Scientist: The target is an HMA domain-containing protein from Microvirga: MYSLHIPKMSCGGCLGTVTRAIAAVDPQARVEGDLERRIVRVETSASEATLLAALKECGYPAAPLHPAVN

The starting antibody Fv has heavy (HC) and light (LC) chains, each numbered sequentially: VH: EVQLVQSGAEVKKPGESLRISCKGSGYTFTDYYIEWVRQMPGKGLEWMGDIYPDSSLTTYSPSFQGHVTISADKSISTAYLQWSSLKASDTAMYYCARLGGGGDKYFAYWGQGTLVTVSS VL: DIVMTQTPLSLPVTPGEPASISCKSSQSLYDSYRGKNGLTWYLQKPGQSPQLLIYWASNRASGVPDRFSGSGSGTDFTLKISRVEAEDVGVYYCQNTYDGPVTFGQGTKLEIK

Backbone model:
Amino acid sequence: MYSLHIPKMSCGGCLGTVTRAIAAVDPQARVEGDLERRIVRVETSASEATLLAALKECGYPAAPLHPAVN
Amino acid sequence: EVQLVQSGAEVKKPGESLRISCKGSGYTFTDYYIEWVRQMPGKGLEWMGDIYPDSSLTTYSPSFQGHVTISADKSISTAYLQWSSLKASDTAMYYCARLGGGGDKYFAYWGQGTLVTVSS
Amino acid sequence: DIVMTQTPLSLPVTPGEPASISCKSSQSLYDSYRGKNGLTWYLQKPGQSPQLLIYWASNRASGVPDRFSGSGSGTDFTLKISRVEAEDVGVYYCQNTYDGPVTFGQGTKLEIK
């Protein structure tokens, strides 16, 4: 399970593009998006590096989330 | 008051390197993408790419990928656009811009522009 | 990439008369999550940086006179000026502010004839 911040992902079409990019890496991945926080949660056997590279390539670069510090 | 202040005009020769800057003030610099736009003499606006300074996330237009480098120094609230080897075709006005709040993607604030002239 | 096509590219206008600029996108700009279209208009006056005019297809930016209005949805958008004034001269750009790489229309040069 990965949590990724995608600051450009602020629209429904954007989440669609992100979801398709992840599915291209791992068709069995489960993706849950939060457009208000611009976060995706990904359950996958693929590596974090592979996900980050795919997201960068589709125009939605992501950063891994750290534990929240309010 | 949000301001974007760019570095001054440059006159360069082909093959020289150059870094121009865009300093943001009046807002939390790390919370917003900084966009770079080229305008060749007498031509329209072309998006070059951007940076999210908090995590140094960059995106480049396919037309500019590999031709320029976008970076930021968040300790001084400054974004950069850089060439390792300028060409005469790089002669243009270069703008930086900041997006609107709340994840909006329109360019709400623009710098004054930096004129780059590359000639032998 | 979403292609933005503006018409006309040159728009000579008599002061006091209306003006209309069309912008068409190669794909829909409607965002069903927000219920709005991601279409933005800018004005670049001679010798100046571009400035925001209209965002989300129809919202006027702060300080923009009410003679400017934006309309349209999906792939077809229009900027209207109800009565052109001399200070309105410049180049008008539409922009995709929805999805994918940022793309601009070619620009429409508004001139006083």

All structures and binding effects discussed here are predicted, not measured.

What does HC L99N do to binding strength?

Colleague: Predicted binding strength drops sharply. HC Leu99, in CDR-H3, has no steady target contact, yet with asparagine the complex cannot be modelled reliably. The contacts don't explain this; perhaps leucine supports the loop in this particular sequence.

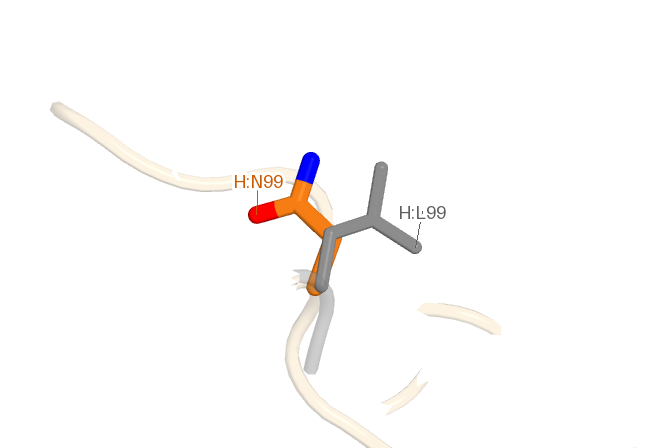
HC L99N has no target residue near enough to draw; close-ups show old side chains gray, new ones orange and target residues blue. Dashes in these pictures mark polar contacts in a single prediction; the text follows the consensus of the predictions, so the two can differ.

Scientist: Were the binder to carry HC K105S and LC Y98W, how would it fare against the parent sequence?

Colleague: Likely worse. HC Lys105 in CDR-H3 hydrogen-bonds to the target's Lys8 backbone, whereas the shorter serine bonds to target Ser10. In CDR-L3, tryptophan rests against target Cys11 and Gly13 but lacks LC Tyr98's bond to the Gly13 backbone. LC Asp31 also loses contact with Cys11. Either substitution could be responsible.

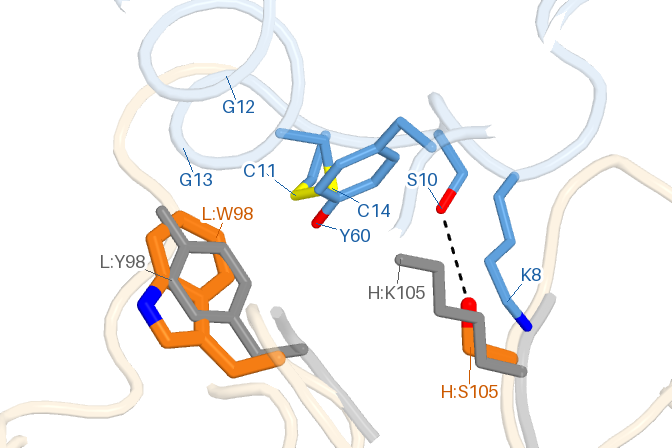
LC Y98W and HC K105S, with target residues including Lys8, Ser10, Cys11 and Gly13.

Scientist: After HC Y32H and LC R34K, how well does it bind?

Colleague: Probably less well than before. LC Arg34 in CDR-L1 hydrogen-bonds to the target's Ser10 backbone, which lysine only grazes here, although LC Tyr98 gains contact with target Gly13. Neither residue at HC 32, in CDR-H1, steadily touches the target. The two effects can't be separated.

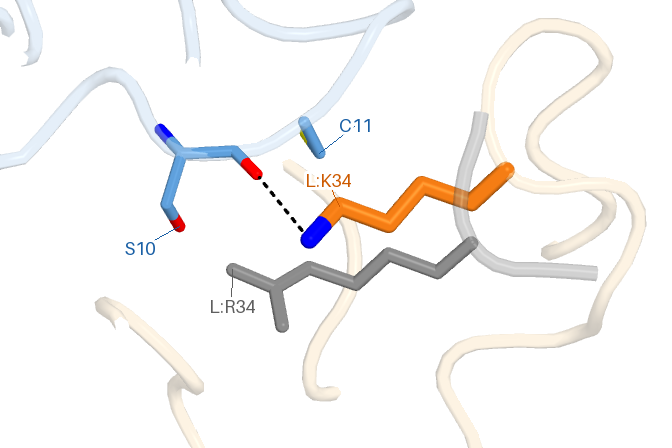
LC R34K, with target Ser10 and Cys11.

Scientist: If we make HC Y33H and HC S55N, do we lose affinity?

Colleague: Yes, predicted affinity falls steeply, and no dependable binding arrangement emerges. HC Tyr33 in CDR-H1 lies against target Pro7 and Lys8, while HC Ser55 in CDR-H2 only brushes target Ala63. I suspect the smaller, more polar histidine, though this pair doesn't isolate it.

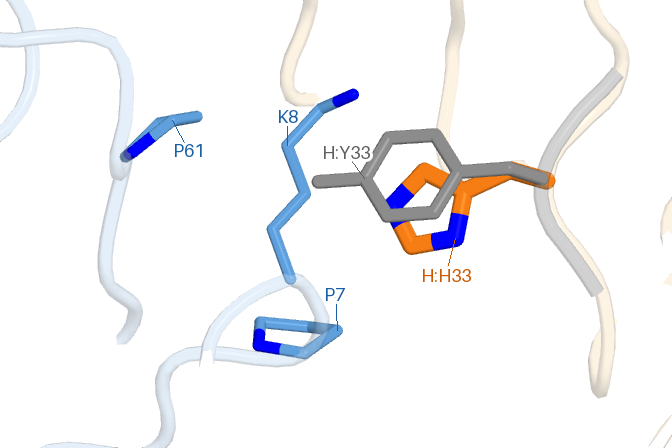
HC Y33H laid onto the parent's pose, with target Pro7, Lys8 and Pro61.

Scientist: Assuming a candidate with HC Y52F and HC K105S were built, would it beat the parent sequence?

Colleague: Probably not; it would fall short. Phenylalanine keeps HC Tyr52's CDR-H2 contacts with target His5 and Pro7. Serine again trades the target's Lys8 backbone for Ser10. HC Gly103 loses its backbone bond to Ser10, while HC Thr59 gains contact with Lys8. Both weaker candidates carrying K105S make it a suspect, without proving it.

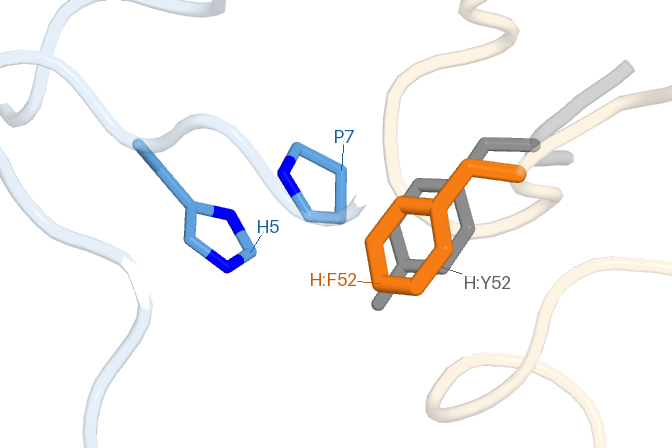
HC Y52F, with target His5 and Pro7.

Scientist: What is the impact of HC Y52F with LC D31W?

Colleague: Computed binding strength decreases greatly, leaving the binder's placement uncertain. LC Asp31 in CDR-L1 touches target Cys11 and hydrogen-bonds to the Gly12 backbone. Bulky tryptophan may not fit there, and since phenylalanine previously kept the HC 52 contacts, D31W seems the likelier cause.

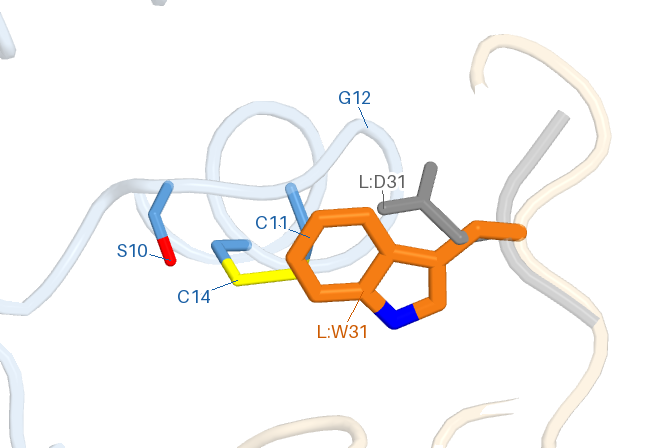
LC D31W laid onto the parent's pose, with target Ser10, Cys11, Gly12 and Cys14.

Scientist: How would HC Y33R compare with the parent sequence?

Colleague: Likely far worse, with no trustworthy model of the complex. This substitution stands alone, so position 33 matters. Tyrosine's flat ring presumably suits target Pro7 and the hydrocarbon stem of Lys8, whereas arginine brings positive charge beside that lysine.

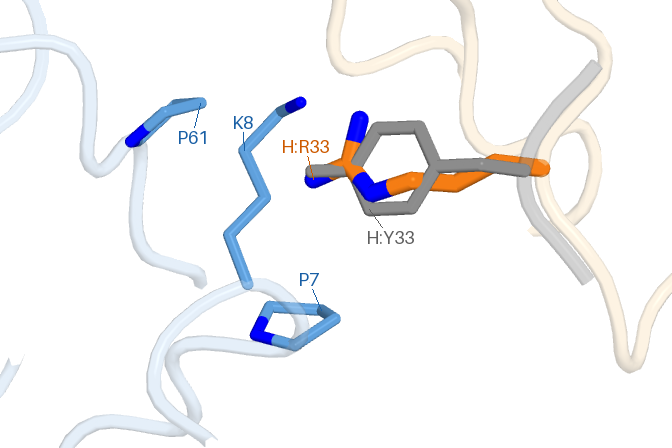
HC Y33R laid onto the parent's pose, with target Pro7, Lys8 and Pro61.

Scientist: How well does it bind after HC Y33D and LC R34K?

Colleague: Probably much less well, and again it finds no convincing position. Aspartate might complement target Lys8, but it lacks the ring that covers Pro7. LC Arg34's bond to target Ser10 is also at stake, yet the results at HC 33 together suggest that a large aromatic surface matters more than charge.

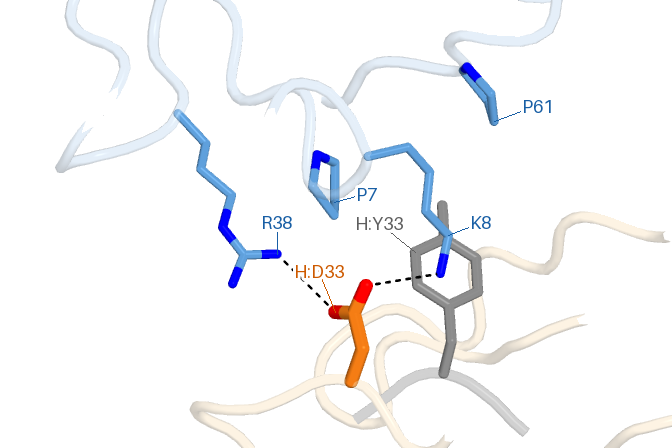
HC Y33D, with target Pro7, Lys8, Arg38 and Pro61.

Scientist: Does LC R34E cost us affinity?

Colleague: Yes, modelled affinity falls a long way. Glutamate makes only glancing contact with target Ser10 and cannot donate a hydrogen bond to its backbone as arginine does, which plausibly explains the loss. HC Lys105 also loses its bond to target Lys8, although LC Tyr33 gains contact with target Gly12.

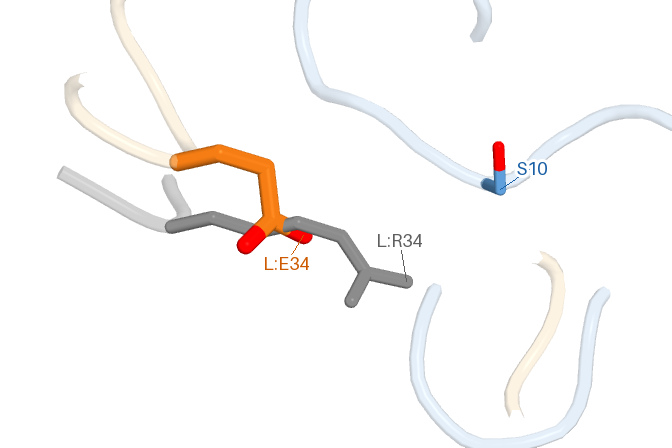
LC R34E, with target Ser10.

Scientist: Would a candidate with HC D50E and HC L57V beat the parent sequence?

Colleague: Probably not; it would fall far short, with no reliable docking predicted. In CDR-H2, HC Asp50 forms a salt bridge with target Lys8, and HC Leu57 nestles against target Pro7, Pro61, Ala62 and Ala63. Glutamate is longer and valine shorter, so either could spoil a close fit.

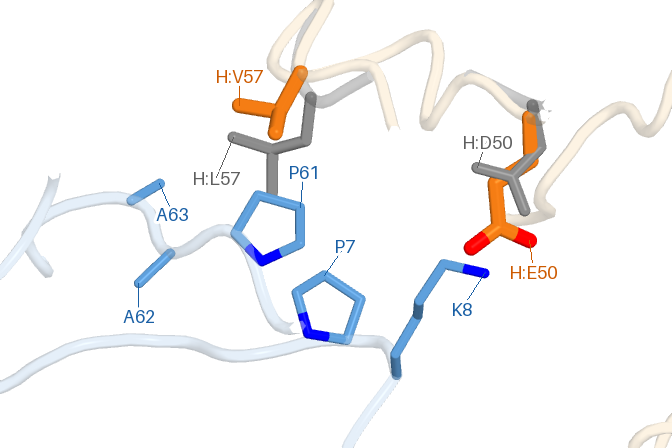
HC L57V and HC D50E laid onto the parent's pose, with target Pro7, Lys8, Pro61, Ala62 and Ala63.

Scientist: What do LC R34K and LC V102G do to binding strength?

Colleague: Predicted binding strength increases, and this candidate becomes the parent sequence. Here lysine keeps arginine's bond to the target's Ser10 backbone. Neither valine nor glycine at LC 102, in CDR-L3, steadily touches the target, but HC Lys105 gains a hydrogen bond to target Tyr60, and LC Asp99 now contacts target Gly13. Removing valine may let the loops settle differently, though neither substitution is isolated.

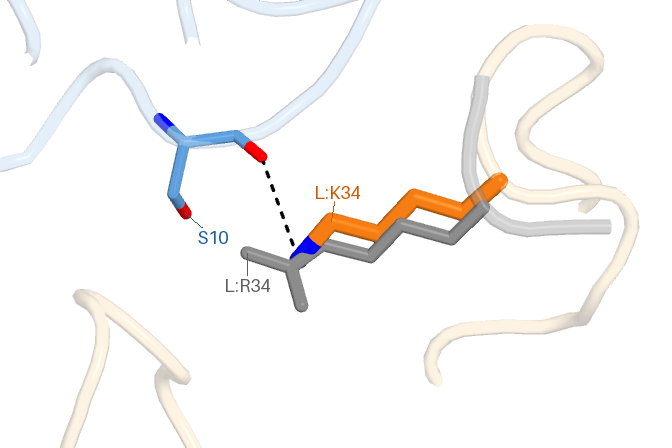
LC R34K, with target Ser10.

Scientist: Were that parent to carry LC G102E, how would it fare?

Colleague: Likely better, so glutamate is carried forward. Where glycine offers no lasting contact, glutamate forms a salt bridge with target Lys8. Its length and negative charge appear well suited to reaching that lysine, which also pairs with HC Asp50.

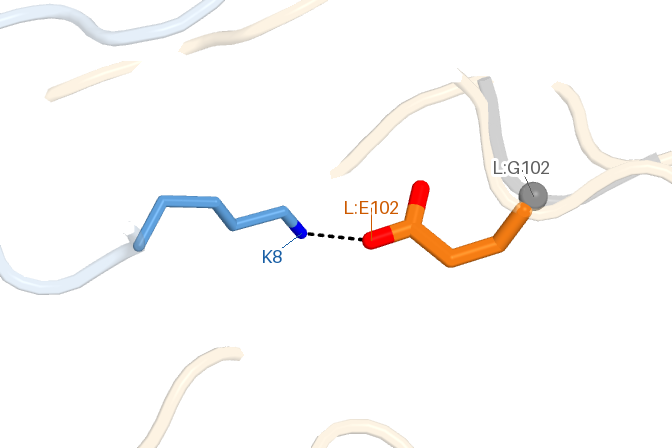
LC G102E, with target Lys8.

Scientist: After HC L99N and HC G102N, how well does it bind?

Colleague: Probably better than before, and both enter the parent sequence. HC Asn99, like leucine, makes no steady target contact. HC Asn102 in CDR-H3 lightly touches target Ser10 and Arg38, where glycine had no lasting contact. HC Thr59 gains contact with target Lys8, while LC Asp99 loses contact with target Cys14. These shifts don't clearly explain the gain. L99N alone was very damaging in the starting sequence, so its effect seems to depend on the surrounding residues.

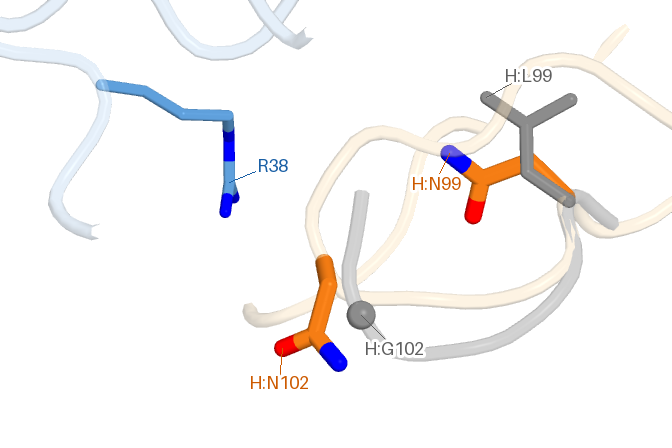
HC G102N and HC L99N, with target Arg38.

Scientist: If we make LC Y98N, do we lose affinity?

Colleague: No, predicted affinity is about the same, and the parent sequence keeps tyrosine. LC Tyr98 lies against target Cys11 and Gly13 and bonds to the Gly13 backbone, while asparagine merely skims Cys11. However, LC Asp31 picks up a bond to that backbone and LC Asp99 regains target Cys14, which may compensate.

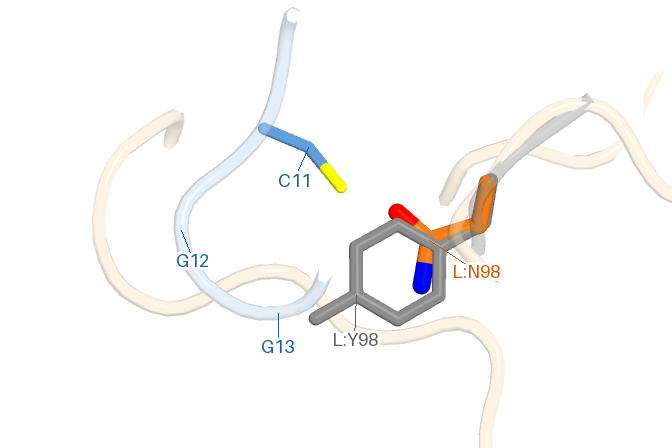
LC Y98N, with target Cys11, Gly12 and Gly13.

Scientist: Assuming LC G100Q were built, would it beat the parent sequence?

Colleague: Probably not; it would fall far short, with the bound arrangement unresolved. LC Gly100 in CDR-L3 sits just within reach of target Tyr60. Glutamine may crowd that spot or disfavor a backbone shape that glycine allows.

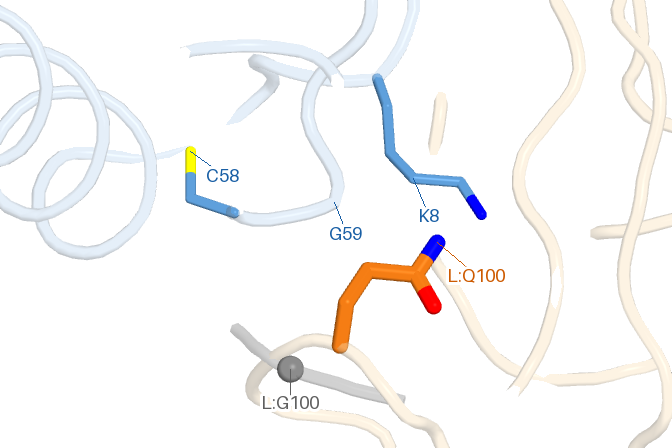
LC G100Q, with target Lys8, Cys58 and Gly59.

Scientist: Which design is best overall?

Colleague: The one with HC L99N, HC G102N, LC R34K and LC V102E, the last reached through glycine. It is predicted to bind far better than the start, with a confidently modelled interface: VH: EVQLVQSGAEVKKPGESLRISCKGSGYTFTDYYIEWVRQMPGKGLEWMGDIYPDSSLTTYSPSFQGHVTISADKSISTAYLQWSSLKASDTAMYYCARNGGNGDKYFAYWGQGTLVTVSS VL: DIVMTQTPLSLPVTPGEPASISCKSSQSLYDSYKGKNGLTWYLQKPGQSPQLLIYWASNRASGVPDRFSGSGSGTDFTLKISRVEAEDVGVYYCQNTYDGPETFGQGTKLEIK

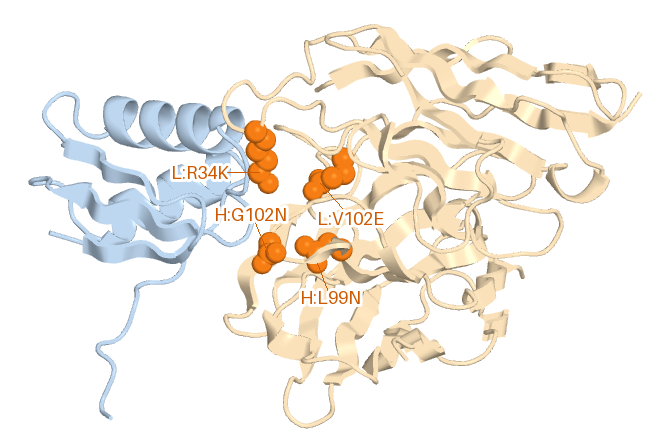
The final complex, with the target pale blue, the binder pale orange and side chains differing from the start as orange spheres.

Scientist: What does this target want from a binder?

Colleague: The predictions favor acidic partners for target Lys8, at HC Asp50 and LC Glu102. Around target Pro7, they favor aromatic rings at HC 33 and 52, with HC Leu57 extending across target Pro61 to Ala63.

Target Ser10 to Gly13 takes hydrogen bonds from HC Gly103, LC Asp31, LC Tyr98 and a positively charged residue at LC 34, although Tyr98 appears replaceable by asparagine. Polar side chains complete the interface: LC Asp99 bonds to target Thr17 and Tyr60, HC Lys105 to Tyr60, and HC Thr58 to target Lys56.

The predictions argue against a charged residue at HC 33, glutamate at LC 34 and glutamine in place of LC Gly100. Less certainly, because these come paired, they discourage bulk at LC 31, shortening HC Lys105, and resizing HC Asp50 and Leu57.